# Exploring a nanobody interface with a UPF0235 protein

The target is UPF0235 protein UT36_C0004G0022, from unclassified Candidatus Peregrinibacteria.

Target sequence, possibly one domain of the protein: MDKTIPRYYRLKVIPKSSTTELVEIMSDGTLKIRVAAPPEKGKANAELIKFLSNHFGVLKTAITIVSGKSEPLKLIRITK

Starting nanobody, numbered sequentially along the chain: QVQLVESGGGLVQPGGSLRLSCAASGSGGIILLMGWYRQAPGEQRESVASMAIGGTADYADSVKGRFTISRDNAKNTVALQMNSLKPEDTAVYYCHAQRQYLGRTDDYWGQGTQVTVSS

This is the structural model for those sequences.
Amino acid sequence: MDKTIPRYYRLKVIPKSSTTELVEIMSDGTLKIRVAAPPEKGKANAELIKFLSNHFGVLKTAITIVSGKSEPLKLIRITK
Amino acid sequence: QVQLVESGGGLVQPGGSLRLSCAASGSGGIILLMGWYRQAPGEQRESVASMAIGGTADYADSVKGRFTISRDNAKNTVALQMNSLKPEDTAVYYCHAQRQYLGRTDDYWGQGTQVTVSS
């Protein structure tokens, strides 16, 4: 029984913030997330993945940034 | 709600080709993923091919090199070009879409279209 259709989400990420949190759901449905980490390669993405792991209740290894690794607008995929 | 309208199934001889098409309709949100699943009698439904809004495509190993997925984001359409068809490709093919709306993602399915590959 294959119930695990991967879940995709589009995010807009704001780095260098004081806290990591979901700020709003934008009019097109995109999740706007501030991240308490600098934008340098890897740091903001690691903090984002930690937040998403807790937010969706999944392991960090279940979360993949499919596109936009170096961009504010990101597409992620969650597999369980 | 998203409605998916499929076309293009049929009966074809081994080695032949078919092109499946699917158009999504509905307002609001963003269709992040479109693709195709198939199910043969007595088997589980399986992913065949999918394409994310950014253009990344994924294929089942059994169809790589024979099937090509394409997507028109402006029209919210997805197509599957199926070449070098084999009897084992016989199945009902379902269009699939995943839409993000109000912070949620949900799956939508077409009615299915029969593909039969038989000599």

All structures and binding outcomes here are computed predictions, and none has been measured.

## 1. D58N and G103F

Q: Binder D58 in CDR2 grazes target Y8 and R77, while G103 in CDR3 brushes target Y9, I25, G29 and L31. Is the D58N/G103F design predicted to bind more tightly than the starting nanobody?

A: No; predicted binding is weaker, so the starting nanobody remains the current lead. F103 makes a backbone hydrogen bond to target Y9 and packs against L22, L31, I33, H55 and F56. A few contacts appear elsewhere, but binder L32 loses target R10 and L75, and binder Q100 loses its packing on target G29. Accommodating the ring may shift the binder unfavorably.

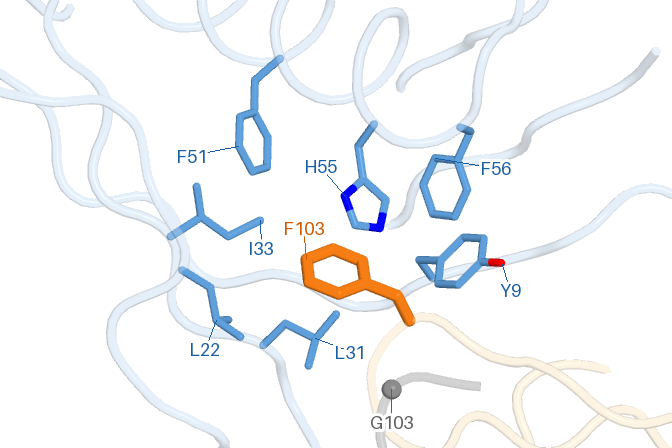
G103F near target Y9, L31, H55 and F56, with the old binder laid onto the new pose, the old side chain gray, the new one orange and target residues blue. Dashes in these pictures mark polar contacts in a single prediction; some don't hold up in repeat predictions, and the text doesn't count them.

## 2. G29E and L33F

Q: In CDR1, binder G29 skims target D28, and binder L33 rests on target Y8. Should G29E with L33F be avoided?

A: Yes, predicted binding drops sharply. No reliable bound arrangement emerges, so contacts cannot explain the loss. Phenylalanine might crowd target Y8, or glutamate might repel target D28.

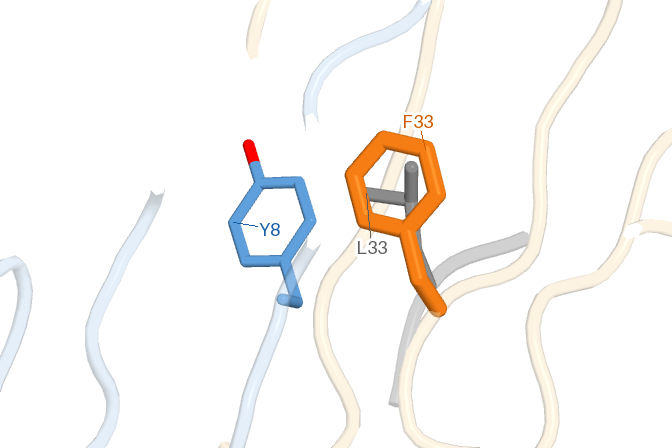
L33F beside target Y8.

## 3. I30V, L32F and L33F

Q: Within CDR1, I30 contacts target R10, L32 lies against target Y8, Y9, R10 and L75, and L33 meets target Y8. Would you classify I30V/L32F/L33F as affinity-enhancing, affinity-reducing or neutral in the predictions?

A: Strongly affinity-reducing, as modelled. The binder cannot be placed with confidence. Two rings may be too bulky where the leucines fit against the target strand, although neither is tested alone.

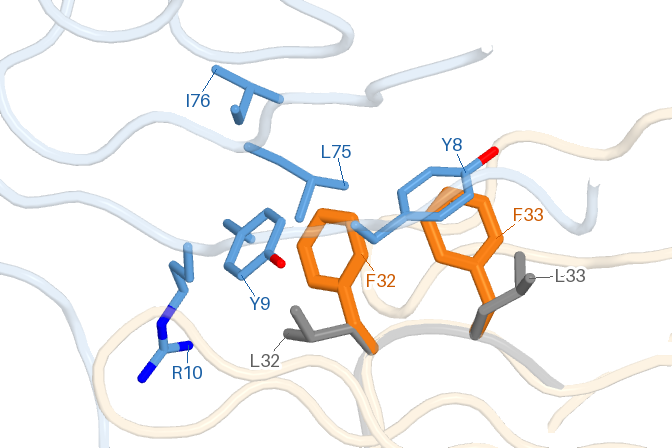
L32F and L33F near target Y8, Y9, R10 and L75, with the variant laid onto the earlier pose.

## 4. I53A, T56V and T105H

Q: In CDR2, I53 lightly touches target R10 and L75, and T56 grazes target V66. In CDR3, T105 hydrogen-bonds to target R7 and packs against Y9. Can you tell me whether I53A/T56V/T105H improves or worsens predicted binding?

A: It greatly worsens predicted binding, leaving no dependable complex. Histidine may be unable to reproduce threonine's compact hydrogen bond, but the CDR2 substitutions could also contribute.

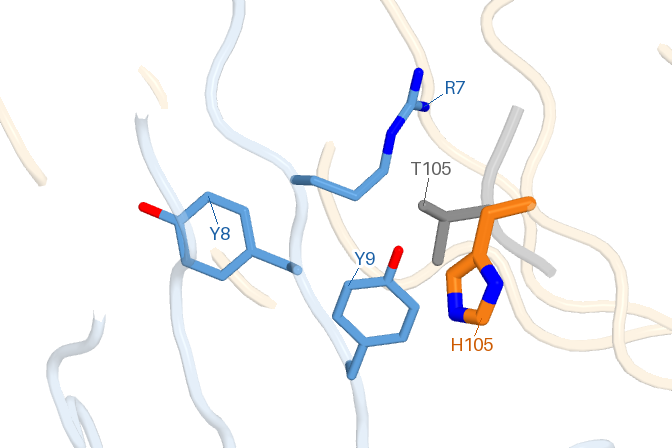
T105H beside target R7, Y8 and Y9.

## 5. I30T, I53L and Q100S

Q: Binder I30 leans on target R10, and binder I53 brushes target R10 and L75. Q100 in CDR3 packs against target Y9, R10 and G29, hydrogen-bonding to the backbone of the last two. How does I30T/I53L/Q100S compare with the current lead in expected affinity?

A: It is predicted to fall short. T30 gains a hydrogen bond to the target D28 backbone, and L53 stays peripheral. S100 keeps only the bond to target G29, suggesting that serine is too short to do all of glutamine's work.

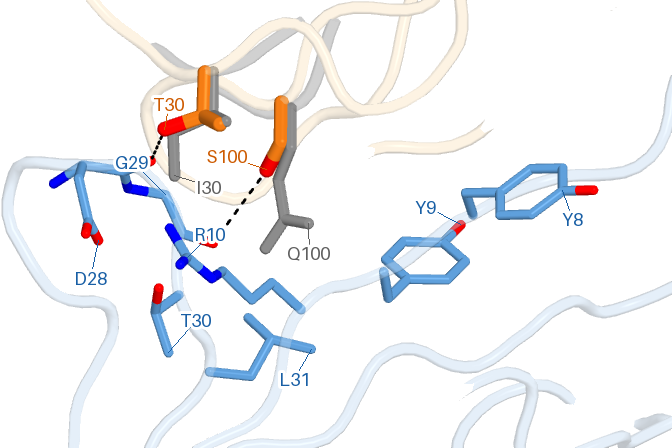
Q100S and I30T near target Y9, R10, D28 and G29.

## 6. T105V

Q: Binder T105 hydrogen-bonds to target R7 and sits against Y9. Is the T105V design expected to bind more tightly than the current lead?

A: No; computed binding is much weaker. V105 packs against target R7 and Y9 but makes no hydrogen bond. Valine is nearly threonine's shape, with a methyl replacing the hydroxyl, so this single substitution points to the hydroxyl as the feature that matters.

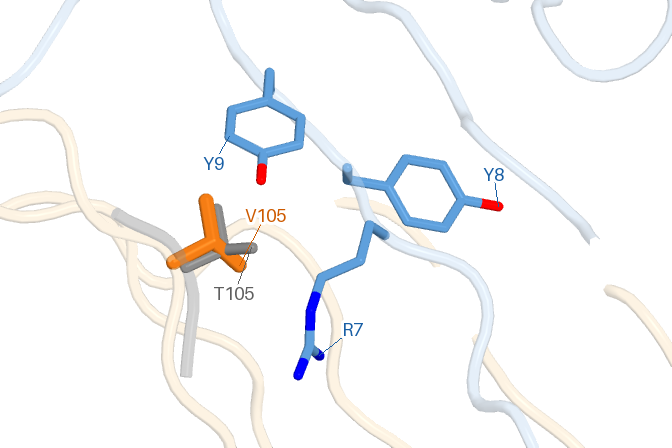
T105V beside target R7, Y8 and Y9.

## 7. I30L, Q100V and D107E

Q: Binder I30 contacts target R10, and Q100 bonds to the target backbone at R10 and G29. D107 in CDR3 forms a salt bridge with target R7 and touches I5. Should I30L/Q100V/D107E be avoided?

A: Yes, modelled binding falls steeply, and the binder's position becomes uncertain. Valine cannot supply glutamine's side-chain hydrogen bonds, a plausible cause. Glutamate keeps the negative charge, though its extra length may misplace the salt bridge.

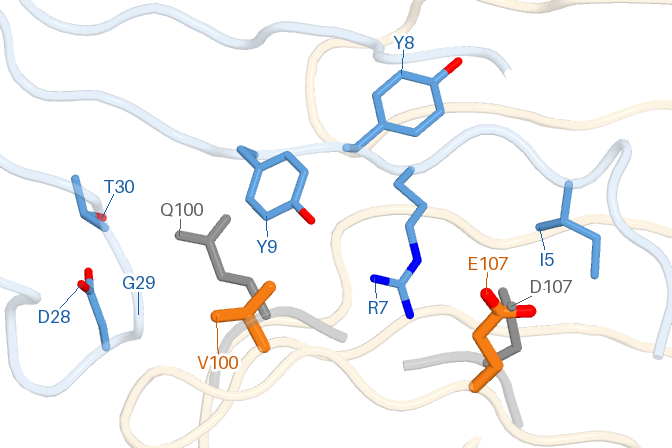
Q100V and D107E near target I5, R7, Y9 and G29.

## 8. L32I

Q: L32 in CDR1 nestles against target Y8, Y9, R10 and L75. Is L32I predicted to be affinity-enhancing, affinity-reducing or neutral?

A: Affinity-enhancing in the prediction, and L32I is carried forward in the current lead. I32 keeps the same four partners, while binder A52 now packs against target Y8. Branching closer to the backbone may let the neighboring loops settle more snugly around that tyrosine.

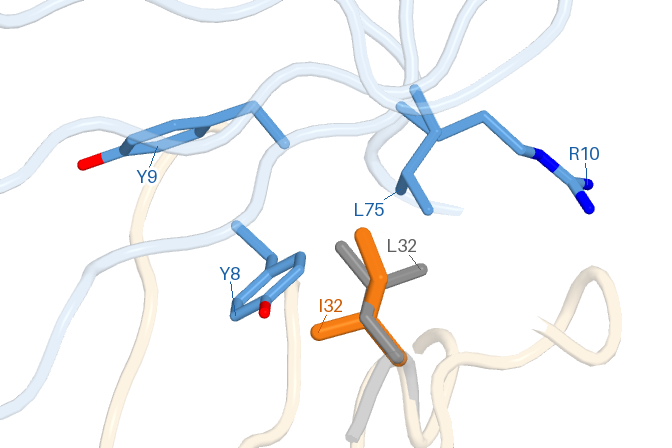
L32I against target Y8, Y9, R10 and L75.

## 9. G29R, Q100E and G103F

Q: Binder G29 grazes target D28, and G103 skims target Y9, I25, G29 and L31. Binder Q100 bonds to the target backbone at R10 and G29. Does G29R/Q100E/G103F improve or worsen computed binding?

A: It worsens computed binding considerably, with no trustworthy structure to inspect. Charged glutamate lacks glutamine's amide hydrogen-bond donor, which may spoil the backbone pairing. G103F, also present in design 1, could share responsibility, as could G29R.

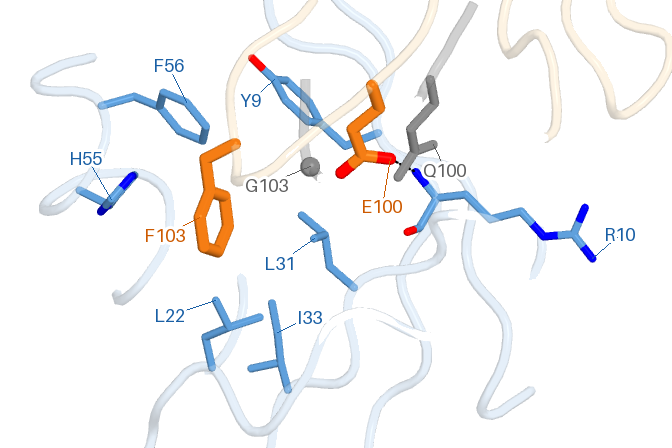
Q100E and G103F near target Y9, R10, L31 and F56.

## 10. Q98R and L102Y

Q: In CDR3, Q98 hydrogen-bonds to the backbone of target P6 and Y8 and lies against R7, while L102 brushes target I25 and G29. How would Q98R/L102Y compare with the current lead in predicted affinity?

A: Its predicted affinity falls far short, and no convincing binding mode appears. Glutamine can both donate and accept hydrogen bonds along a backbone, whereas the longer arginine side chain only donates. That mismatch is a possible cause, though the new tyrosine's effect cannot be separated.

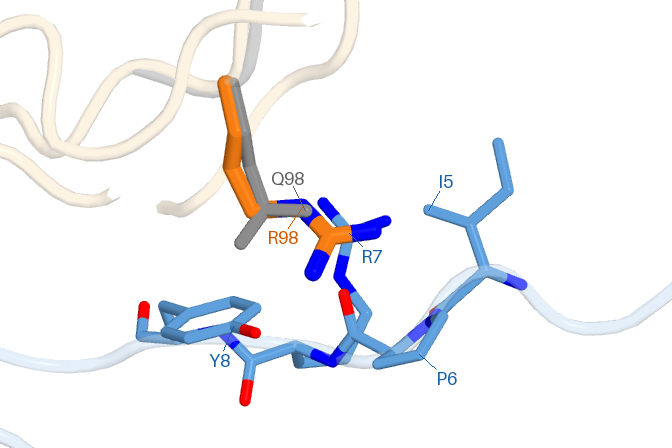
Q98R near target I5, P6, R7 and Y8, with the variant laid onto the earlier pose.

## 11. I30L

Q: In the current lead, binder I30 contacts target R10 and D28. Does the I30L design bind more tightly in the model?

A: No, predicted binding is essentially unchanged, and I30 stays. L30 keeps the packing against target R10 but not D28, suggesting that the latter contact contributes little.

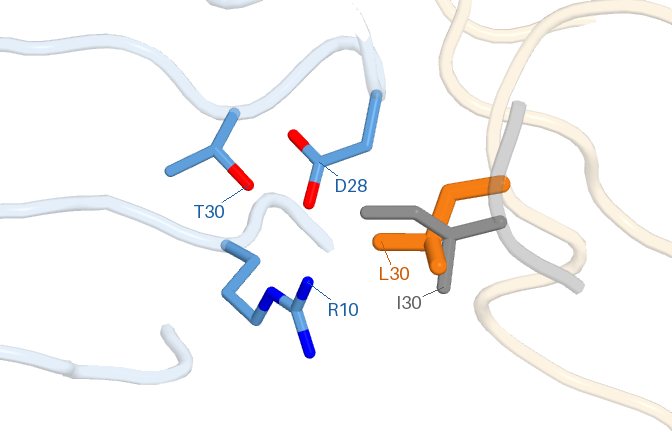
I30L near target R10, D28 and T30.

## 12. I53V

Q: I53 in CDR2 makes only glancing contact with target R10. Should I53V be avoided?

A: Not necessarily; it is predicted to be neutral, and the current lead keeps I53. V53 grazes target L75 instead. With so little contact either way, losing one carbon probably costs little.

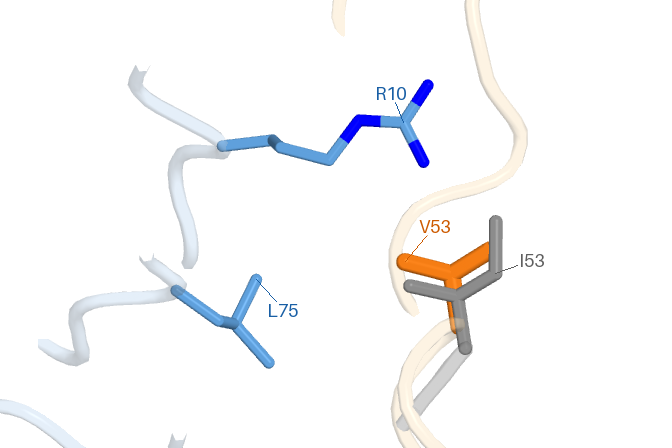
I53V near target R10 and L75.

## 13. I30Y and L102P

Q: Binder I30 rests against target R10 and D28, and binder L102 skims target I25 and G29. Would you class I30Y/L102P as enhancing, reducing or neutral for modelled affinity?

A: It reduces modelled affinity severely. The complex is too uncertain to show why. Tyrosine may be too large for its site, or proline may bend CDR3 away from its hydrogen-bond partners.

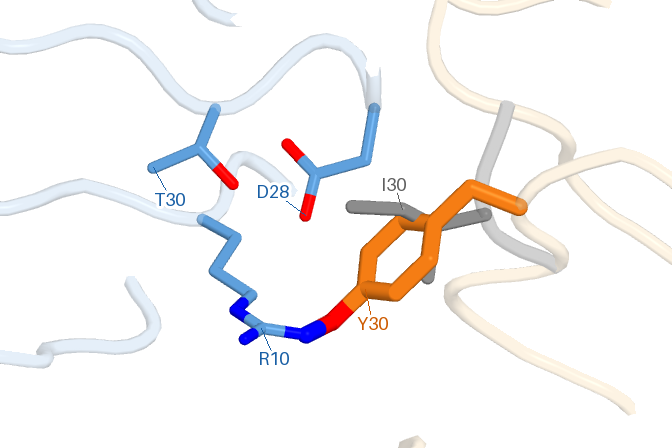
I30Y near target R10, D28 and T30.

## 14. G54N and L102G

Q: G54 in CDR2 has no consistent target contact, and L102 in CDR3 only brushes target I25 and G29. Can you tell whether G54N/L102G improves or worsens expected binding?

A: It improves expected binding, and both substitutions join the current lead. N54 packs against target L75, while G102 keeps the same faint contacts. A salt bridge between binder D58 and target R77 is lost. The gain may come from the added packing, from glycine easing the CDR3 turn, or from both.

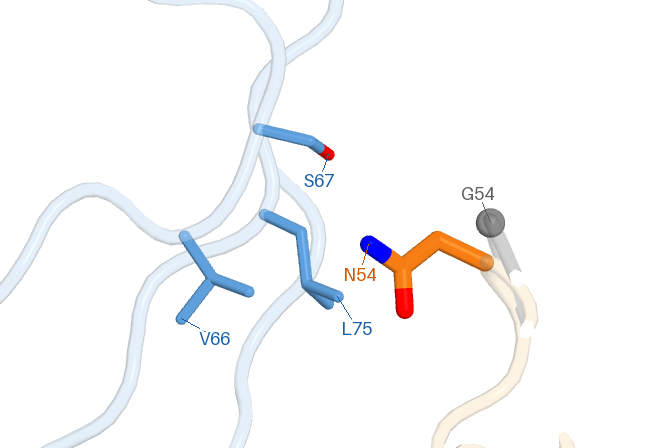
G54N near target V66, S67 and L75.

## 15. I30V, L33S and Y101R

Q: Binder I30 meets target R10 and D28, binder L33 sits on target Y8, and Y101 in CDR3 grazes target G29. How does I30V/L33S/Y101R compare with the current lead in computed affinity?

A: Its computed affinity falls short. V30 retains only target R10, S33 still touches target Y8, and R101 remains marginal. Small, polar serine probably covers the tyrosine ring less well than leucine, although no substitution is isolated here.

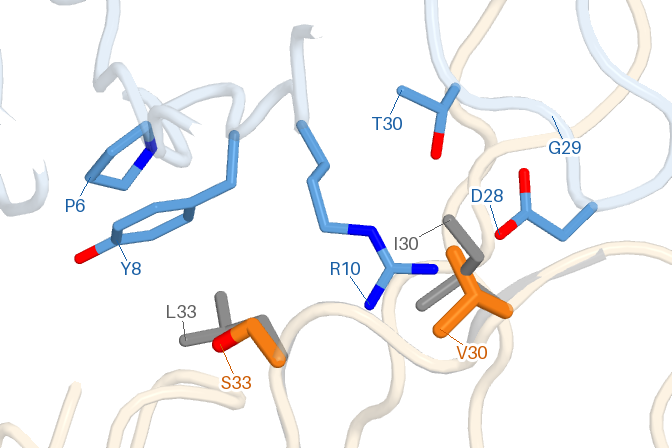
I30V and L33S near target Y8, R10 and D28.

## 16. I32V, A52P and Y101F

Q: Binder I32 contacts target Y8, R10 and L75, A52 in CDR2 also meets target Y8, and binder Y101 skims target G29. Is I32V/A52P/Y101F predicted to bind more tightly than the current lead?

A: Yes, it is predicted to bind more tightly, and all three substitutions are kept. V32 and P52 each pack against target Y8 alone, binder I53 now reaches target L75, and F101 brushes target S27 and G29. Proline may steady CDR2 while the smaller valine lets it approach, but the credit belongs to the combination.

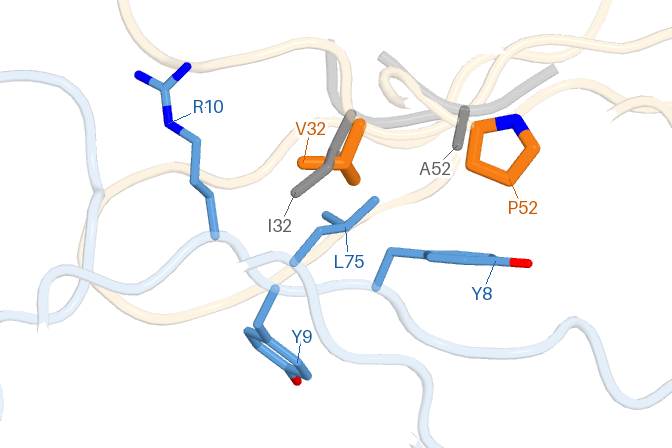
I32V and A52P near target Y8, Y9, R10 and L75.

## 17. L33F, P52G and Q100Y

Q: Binder L33 and P52 both lie against target Y8. Binder Q100 packs against target Y9 and G29 and bonds to the backbone of R10 and G29. Should L33F/P52G/Q100Y be avoided?

A: Yes, predicted binding drops greatly, with no well-defined complex. Tyrosine removes the amide at position 100, phenylalanine may crowd target Y8, and glycine may loosen CDR2. Any of these could contribute.

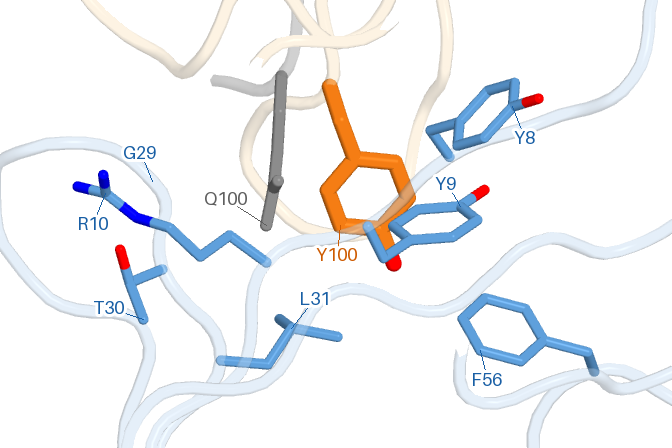
Q100Y near target Y9, R10, G29 and L31, with the variant laid onto the earlier pose.

## What the predictions favor

The best overall is design 16, with far better predicted binding than the starting nanobody. It carries L32V, A52P, G54N, Y101F and L102G.

Final sequence: QVQLVESGGGLVQPGGSLRLSCAASGSGGIIVLMGWYRQAPGEQRESVASMPINGTADYADSVKGRFTISRDNAKNTVALQMNSLKPEDTAVYYCHAQRQFGGRTDDYWGQGTQVTVSS

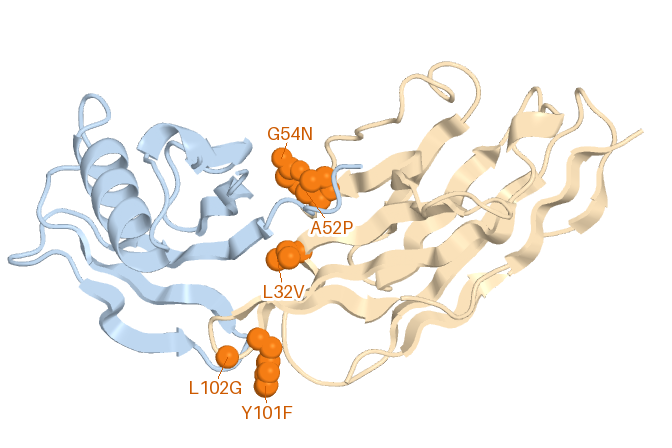
The final complex, with the target pale blue, the binder pale orange and side chains that differ from the start as orange spheres.

The predictions favor a polar CDR3 running along target P6 to R10. Binder Q98 and Q100 offer amides to the target backbone, T105 hydrogen-bonds to target R7 and Y9, and binder D107 supplies a negative charge for target R7. The case for the T105 hydroxyl is clearest, since the other three positions change only in combinations.

Compact nonpolar side chains complete the interface. Binder V32, L33 and P52 gather around target Y8, while binder Y37, H96 and W109 meet target I5. Binder I53 and the polar N54 cover target L75. Binder position 30 accepts isoleucine or leucine against target R10, and position 102 needs no side chain.

The predictions argue against removing the CDR3 hydrogen-bonding groups. Every design that places an aromatic ring at binder position 30, 32, 33, 100, 102 or 103 also fares worse, though always alongside other substitutions. What they favor is keeping the polar contacts intact and making modest adjustments to the packing around target Y8 and L75.